# Design review: a minibinder against a putative Hyphomicrobiales nucleotidyltransferase

The target is a putative nucleotidyltransferase from Hyphomicrobiales, possibly a single domain of the full protein.

Target sequence: MQTSEVISRLRAVEPQLRAFGVDGLYLFGSYARNEAGPDSDVDVFIDRAPGTKLDLDAFVGAYDVLKSALPVNVDYGTRTGLSKLIRDQIEMEAIRIF

The starting binder has 85 residues: MIYHVEVYESSLPPEEVDYDKDLELTDEVDIEADSQREAIRKAYDRYGGSDDLTRLKFISDENIVILIIYQGEPIRLFKRPKLLQ

Predicted complex (target, then binder):
């Protein structure tokens, strides 16, 4: 799957993600670098609205939306869930979807 | 279905850890559930109230699912192939 199709599919679910409290969505990893192979996961992270947090139902609900939008596995988390090992990589490569 | 759940914990915040190396195994349980989502809910209800960083590794016949929680907030969710523990 091409990176441009991944971005298009992710943009299409913005209203559904916002309904769960997602305030931003970013693509990173192999798709953002145009290096994805047939077995590559889509790597995304989300922002939540300032001063809020997602409860478990909202967090898993948003994951289900992402999973349904894409024919490949999704690795997902909040911005605060990014480990220190990938933070610099993300700053160089992340693509803001919304 | 039976999900074997490994519980890992650290007092360090998410920005200071390697999730694979810097957490300690503190508990193991089997959880019976009809779906992955139900298994996640049950484990979260039991272990998700900690102020510490918590990594729940759900092992089933088909895959491994990882949920990471910090101060009660779920912050990461993904799958891993079972053969690449």
């Amino acid at each position: 799957m091409q990176t441009s199709e991944v971005i298009s599919r992710l943009r299409a679910v913005e209203p559904q993600l916002r309904a769960f409290g997602v305030d931003g969505l970013y693509l990173f990893g192999s798709y953002a670098r145009n290096e994805a192979g047939p077995d590559s996961d889509v790597d995304v992270f989300i922002d939540r609205a300032p001063g809020t947090k997602l409860d478990l139902d909202a967090f898993v609900g948003a994951y289900d939306v992402l999973k349904s939008a894409l024919p490949v596995n999704v690795d997902y988390g909040t911005r605060t869930g990014l480990s220190k090992l990938i933070r610099d990589q993300i700053e160089m490569e992340a693509i803001r979807i919304f | 279905m039976i999900y074997h759940v490994e519980v890992y914990e650290s007092s360090l915040p998410p920005e200071e850890v390697d999730y694979d190396k810097d957490l300690e195994l503190t508990d193991e349980v089997d959880i019976e559930a009809d779906s992955q989502r139900e298994a996640i809910r049950k484990a979260y209800d039991r272990y998700g109230g900690s102020d510490d960083l918590t990594r729940l590794k759900f092992i089933s016949d088909e895959n491994i699912v990882i949920l990471i929680i910090y101060q009660g907030e779920p912050i990461r969710l993904f799958k891993r192939p079972k053969l690449l523990q």

The site combines an exposed strand, around target Asp75 to Thr78, with a helical face bearing target Leu56, Phe59, Val60 and Tyr63. Charged residues border this hydrophobic patch, and target Thr80 to Arg87 form one flank. The binder pairs its fifth strand with the target strand, sets its first helix against the patch and reaches the flank with a loop.

All structures, and every gain, loss or tie described here, are computed estimates rather than measurements. Each variant is made from the template, the best design at that point. Residues belong to the binder unless marked as the target's.

## Variant 1

The substitutions are Pro14 to Leu, Val17 to Glu and Tyr44 to Leu. In the loop, Pro14 grazes target Thr80, Leu82 and Lys84, and Val17 grazes target Ser83 and Lys84. Helical Tyr44 rests on target Leu56.

The variant is inferior by the score, so the starting design remains the template. Leu14 brushes only target Thr80, Glu17 meets target Leu85, and Leu44 still touches target Leu56. A looser loop or the missing aromatic ring could be responsible.

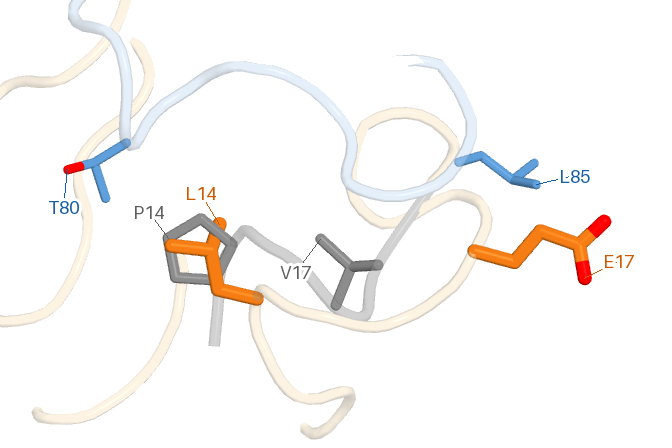
Pro14 to Leu and Val17 to Glu near target Thr80 and Leu85, with old side chains gray, new ones orange and target residues blue. Each close-up shows one of several predicted models, with close polar atoms joined by dashes; a bond that most other predictions lack is treated as absent in the text.

## Variant 2

This variant combines Tyr19 to Thr, Arg37 to His and Pro74 to Trp. Loop residue Tyr19 hydrogen-bonds to the backbone of target Gly81 and touches target Ser83. Helical Arg37 contacts target Val60 and forms a salt bridge with target Asp64. Pro74, in the pairing strand, sits against target Leu56 and Phe59.

By the score, the result is far inferior. Thr19 loses steady contact, and His37 trades the salt bridge for a hydrogen bond to target Asp57. Trp74 keeps proline's partners, adds target Asp55 and bonds to the backbone of target Leu54. These additions apparently cannot offset the lost contacts or the strain of fitting a bulky ring.

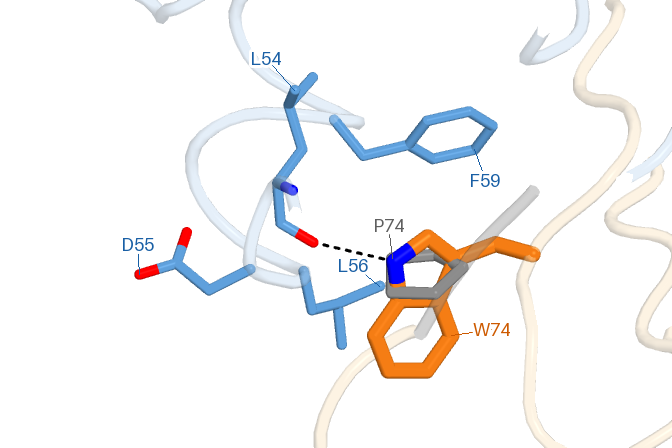
Pro74 to Trp beside target Leu54, Asp55, Leu56 and Phe59.

## Variant 3

Glu16 to Asp accompanies Tyr44 to Ile and Arg76 to Leu. Glu16 skims target Lys84, Tyr44 covers target Leu56, and strand residue Arg76 pairs with target Asp75 while lying over target Gly77.

This combination proves far inferior by the score. Asp16 and Ile44 keep the same partners, but Leu76 shifts to target Gly81, and Arg41 loses its salt bridge to target Asp57. The broken charge pairs are a likely cause, since leucine cannot complement a carboxylate.

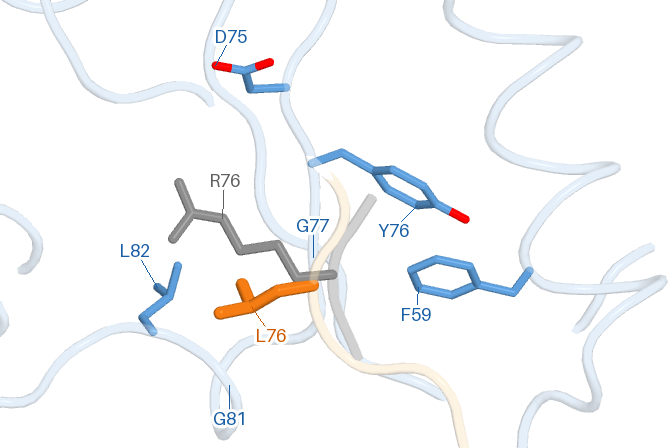
Arg76 to Leu among target Asp75, Gly77 and Gly81.

## Variant 4

The loop receives Pro14 to Ala, Glu16 to Leu and Tyr19 to Trp. Pro14 and Glu16 make only glancing contact around target Lys84, while Tyr19 engages target Gly81 and Ser83.

The score is essentially unchanged, and the template stays. Ala14 and Leu16 have no lasting contact, and Trp19 lies on target Gly81 without the hydrogen bond. That bond and the light loop contacts therefore seem dispensable.

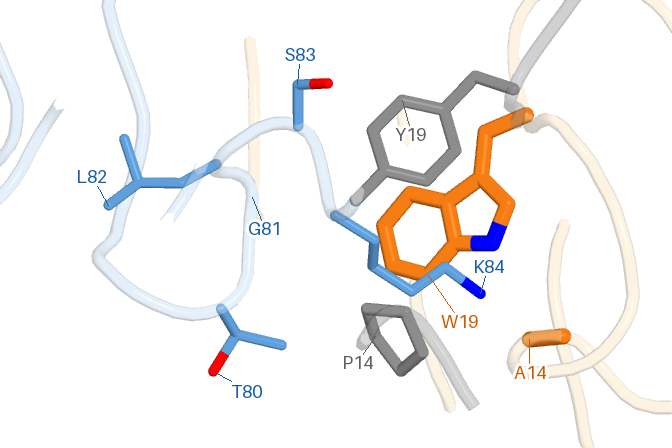
Tyr19 to Trp and Pro14 to Ala along target Thr80 to Lys84.

## Variant 5

Here the substitutions are Glu15 to Asp, Val17 to Ile and Leu77 to Ile. Glu15 brushes target Lys84 and Arg87, and Val17 brushes target Ser83 and Lys84. Strand residue Leu77 nestles among target Phe59, Val60, Tyr63 and Tyr76, pairing backbones with the last.

The variant is superior by the score and becomes the template. Asp15 settles against target Lys84, Ile17 has no steady partner, and Ile77 keeps all of leucine's contacts except target Val60. Tyr19 loses its hydrogen bond. Beta-branched isoleucine may favor the strand conformation, and aspartate may suit the nearby lysine, but their effects cannot be separated.

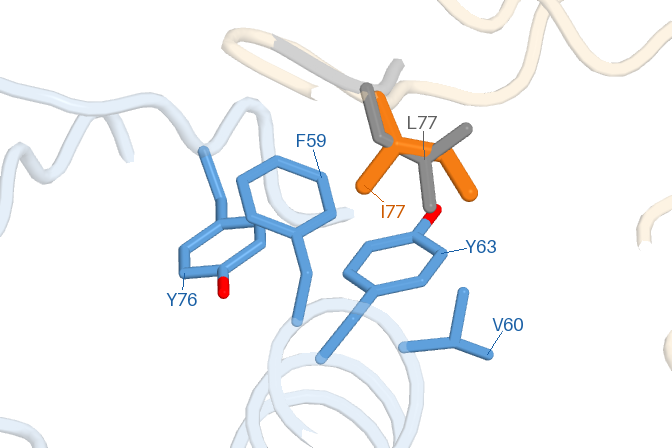
Leu77 to Ile against target Phe59, Val60, Tyr63 and Tyr76.

## Variant 6

Ser60 to Asp and Leu83 to Tyr alter loops, and Ile66 to Thr alters the fourth strand. None of the original residues touches the target consistently.

Superior by the score, this design is carried forward as the template. The new residues also stay off the target. Elsewhere, however, the Lys79 backbone gains a hydrogen bond to target Tyr63, and Arg80 gains salt bridges to target Asp41 and Asp75. The substitutions may reposition the end of the pairing strand, though the contacts do not show how.

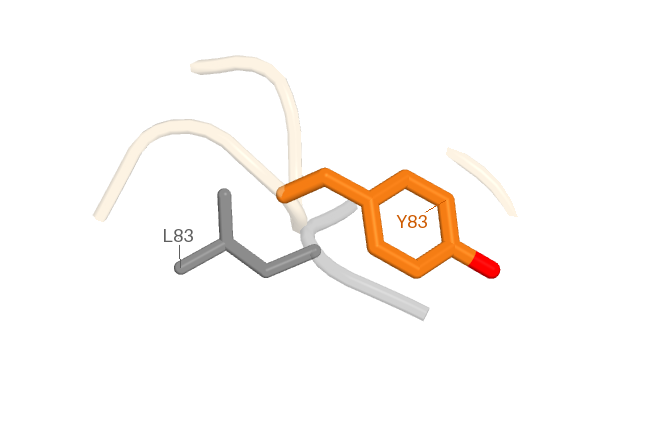
Leu83 to Tyr, with no target residue near enough to draw.

## Variant 7

Tyr19 to Phe and Arg76 to Lys join the reversion of Ile77 to Leu. Tyr19 now only grazes target Gly81, Arg76 engages target Asp75 and Gly77, and Ile77 contacts target Phe59, Tyr63 and Tyr76.

The score places this variant as inferior to the template. Phe19 and Lys76 both lie on target Gly81, and Leu77 regains target Val60. The salt bridge from position 76 disappears, suggesting that positive charge alone cannot replace arginine's reach and forked tip. Lys79 also loses its bond to target Tyr63 and approaches target Lys67, a possible repulsion.

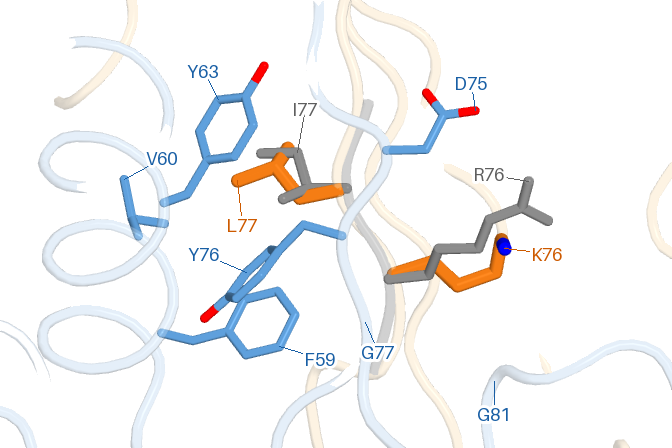
Ile77 to Leu and Arg76 to Lys near target Phe59, Val60, Asp75 and Gly81.

## Variant 8

The substitutions are Asp15 to Trp, Tyr44 to Phe and Ile77 to Tyr. Asp15 rests on target Lys84, Tyr44 on target Leu56, and Ile77 in the target's aromatic cluster.

The outcome is inferior by the score. Trp15 moves to target Arg87, Phe44 retains target Leu56, and Tyr77 adds target Val60. Tyr19 recovers its original contacts, while Arg37 loses a hydrogen bond it makes in the template to the backbone of target Asp57. Tyrosine may be too bulky at position 77, but the contacts give no clear explanation.

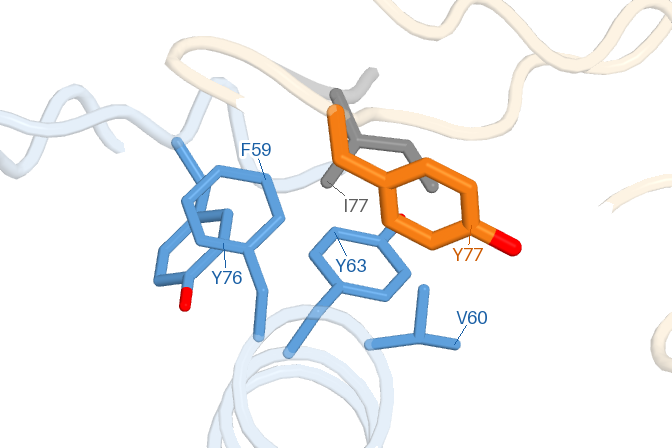
Ile77 to Tyr amid target Phe59, Val60, Tyr63 and Tyr76.

## Variant 9

This variant carries Arg37 to Tyr, Arg41 to Gln and Ile75 to Asn. The helical arginines form salt bridges with target Asp64 and Asp57, respectively. Ile75 pairs backbones with target Thr78 and touches target Gly81.

It is inferior by the score. Tyr37 hydrogen-bonds to target Asp57, Gln41 keeps only target Leu56, and Asn75 adds a bond to target Thr78 but leaves target Gly81. Leu67 also leaves target Phe59. Neutral hydrogen bonds probably compensate poorly for the helix's lost salt bridges.

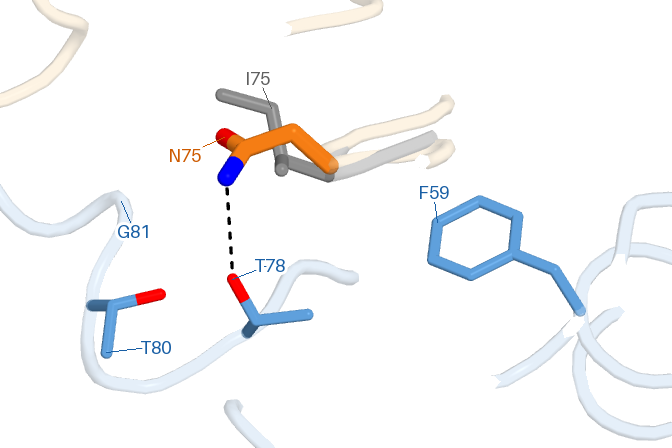
Ile75 to Asn near target Phe59, Thr78, Thr80 and Gly81.

## Variant 10

Asp15 to Gly comes with Ile75 to Gln and Phe78 to Tyr. The outgoing side chains lie against target Lys84, Gly81 and Asp75, respectively.

The variant is about level by the score and is not adopted. Gly15 merely skims the flank, and Tyr78 stays on target Asp75. Gln75 preserves the strand pairing and hydrogen-bonds to target Thr78, Thr80 and Gly81. These gains may balance the loss of Leu67's contact with target Phe59 and Lys79's bond to target Tyr63.

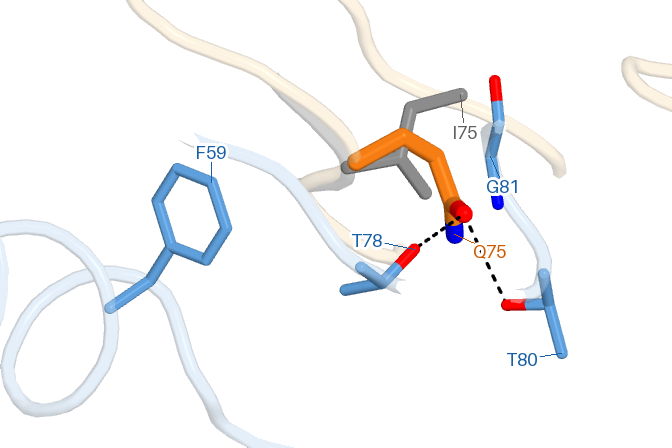
Ile75 to Gln beside target Phe59, Thr78, Thr80 and Gly81.

## Variant 11

The pairing strand receives Pro74 to Ile, Phe78 to Leu and Arg80 to Asp. Pro74 touches target Leu56 and Phe59, Phe78 touches target Asp75, and Arg80 bridges target Asp41 and Asp75.

By the score, this design is far inferior. Ile74 and Leu78 keep their partners, but Asp80 disengages, and Ile40, Leu67 and Lys79 lose target contacts. Placing an acid where arginine joined two carboxylates is a plausible cause, although replacing proline may contribute.

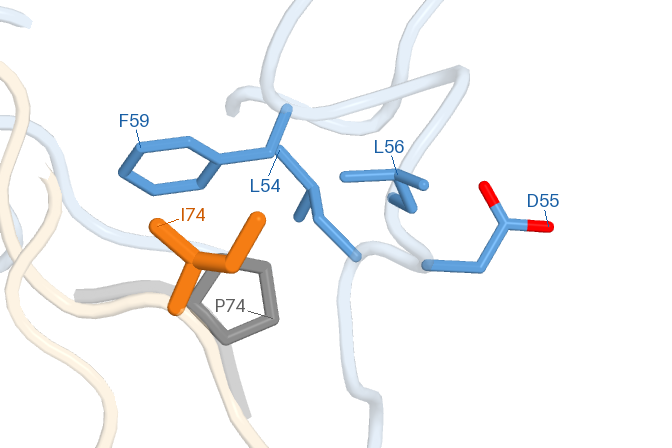
Pro74 to Ile next to target Leu54, Asp55, Leu56 and Phe59.

## Variant 12

Asp15 to Leu, Arg37 to Val and Tyr44 to Arg are made together. Asp15 contacts target Lys84, Arg37 spans target Asp57, Val60 and Asp64, and Tyr44 covers target Leu56.

The result is far inferior by the score. Leu15 turns to target Arg87, Arg44 remains on target Leu56, and Val37 scarcely reaches target Val60. Short, uncharged valine cannot make arginine's polar contacts, and a new arginine farther along the helix apparently does not replace them.

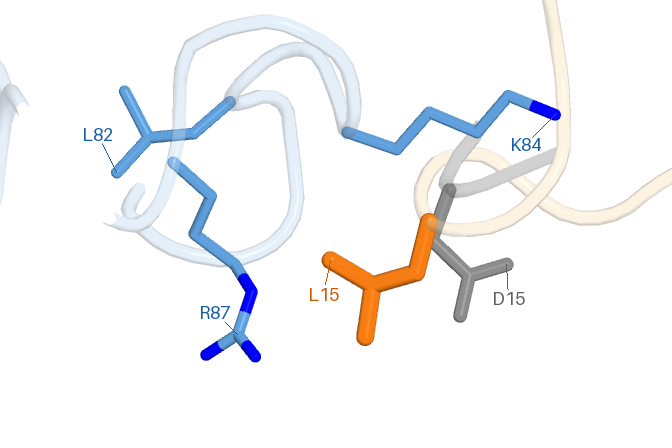
Asp15 to Leu near target Leu82, Lys84 and Arg87.

## Variant 13

The substitutions are Asp15 to Glu, Ile77 to Lys and Arg80 to Glu. In the template, these positions meet target Lys84, the target's aromatic cluster, and target Asp41 and Asp75, respectively.

The variant comes out far inferior by the score. No reliable binding arrangement is predicted, so its contacts are unknown. On chemical grounds, burying lysine among aromatic rings and facing glutamate toward acids are both likely to be costly.

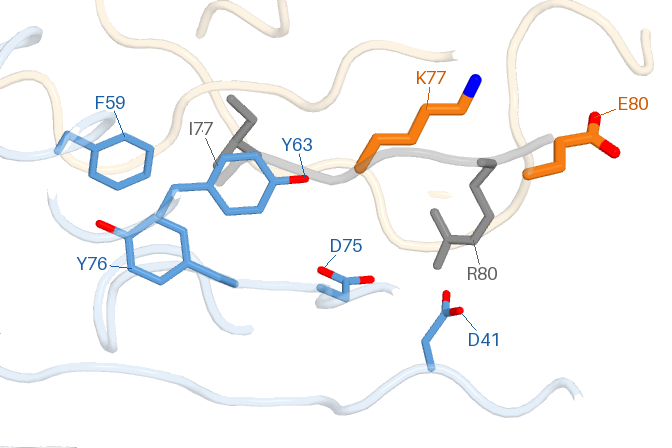
Ile77 to Lys and Arg80 to Glu, overlaid on the template's pose, near target Asp41, Phe59, Tyr63, Asp75 and Tyr76.

## Variant 14

Thr54 to Ile and Val65 to Leu, in the third and fourth strands, accompany Lys79 to Glu. Only Lys79 has a steady target contact, its backbone hydrogen bond to target Tyr63.

This variant is superior by the score and takes over as the template. Ile54 and Leu65 remain off the interface. Glu79 keeps the backbone bond, adds another hydrogen bond to target Tyr63 and forms a salt bridge with target Lys67. Charge complementarity is the likeliest explanation, though the other substitutions could help the fold.

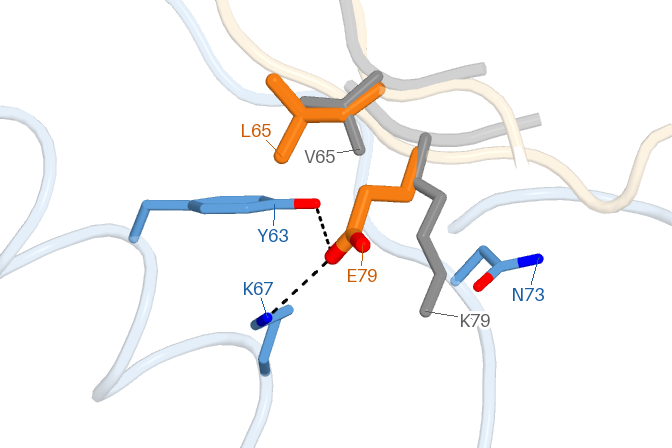
Lys79 to Glu and Val65 to Leu, shown with target Tyr63, Lys67 and Asn73.

## Variant 15

Pro14 to Met joins Pro74 to Leu and Arg76 to Ile. Pro14 now rests on target Gly81, Pro74 on target Leu56 and Phe59, and Arg76 pairs with target Asp75.

The score rates the variant far inferior. Leu74 retains proline's partners, but Met14 and Ile76 make only faint contact. Asp15 loses a backbone bond to target Lys84, and Arg37 one to the backbone of target Asp57. Losing Arg76's salt bridge probably matters, as in variants 3 and 7, and replacing Pro74 again coincides with a large drop.

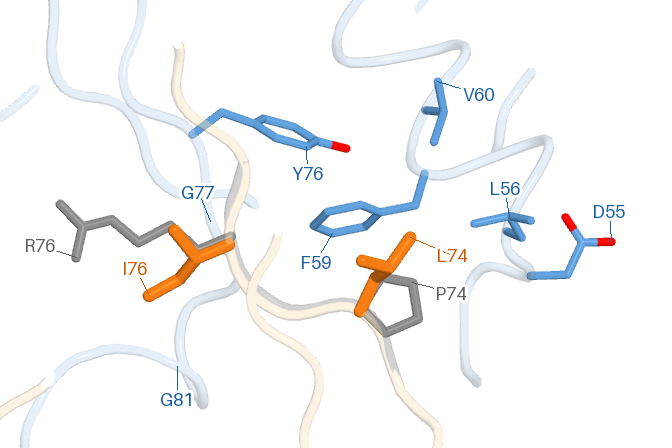
Pro74 to Leu and Arg76 to Ile near target Leu56, Phe59, Tyr76 and Gly77.

## Variant 16

The helix receives Arg37 to Lys, Arg41 to Pro and Tyr44 to Phe. Arg37 now bridges target Asp57 and Asp64, Arg41 pairs with target Asp57, and both Arg41 and Tyr44 lie on target Leu56.

This design is far inferior by the score. Lys37 has no steady contact, Pro41 only grazes target Leu56, and Phe44 stays against it. The helix's salt bridges vanish, perhaps partly because proline distorts its backbone, so lysine alone cannot be blamed.

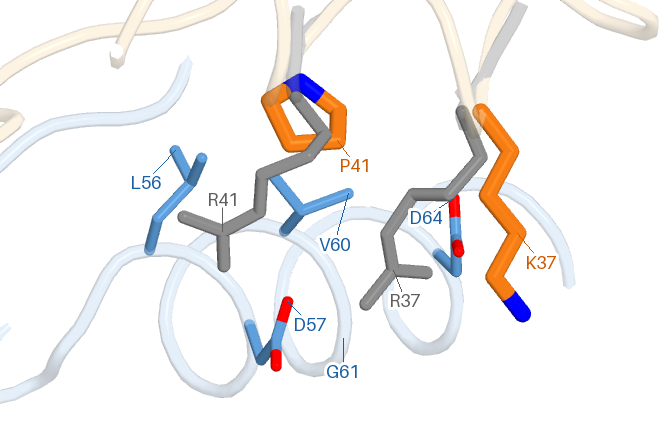
Arg37 to Lys and Arg41 to Pro opposite target Leu56, Asp57, Val60 and Asp64.

## The resulting design and what the target wants

Variant 14 is the best design overall, far superior to the start by the score, with a confidently predicted interface. It carries Glu15 to Asp, Val17 to Ile, Thr54 to Ile, Ser60 to Asp, Val65 to Leu, Ile66 to Thr, Leu77 to Ile, Lys79 to Glu and Leu83 to Tyr.

Final sequence: MIYHVEVYESSLPPDEIDYDKDLELTDEVDIEADSQREAIRKAYDRYGGSDDLIRLKFIDDENILTLIIYQGEPIRIFERPKYLQ

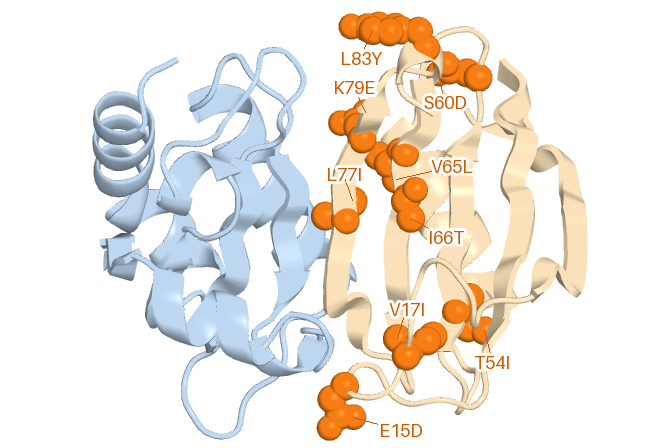
The whole final complex, with the target pale blue, the binder pale orange and side chains that differ from the start as orange spheres.

Because substitutions come in groups, preferences at single positions are inferences. The predictions favor a strand whose backbone pairs with target Thr78 and Tyr76 through positions 75 and 77. Along it, they favor compact Pro74 and aliphatic Ile77 on the hydrophobic patch, Arg76 toward target Asp75, Arg80 toward target Asp41 and Asp75, and Glu79 toward target Lys67. On the helix, they favor Arg37 and Arg41 facing the target's Asp64 and Asp57, with Ile40 and Tyr44 covering target Leu56.

The flanking loop appears more tolerant, and Gln75 with Tyr78 is accommodated. The predictions argue against replacing the interface arginines, even with lysine, enlarging Pro74, putting a charge or a large ring at position 77, placing an acid at position 80, or introducing proline into the helix.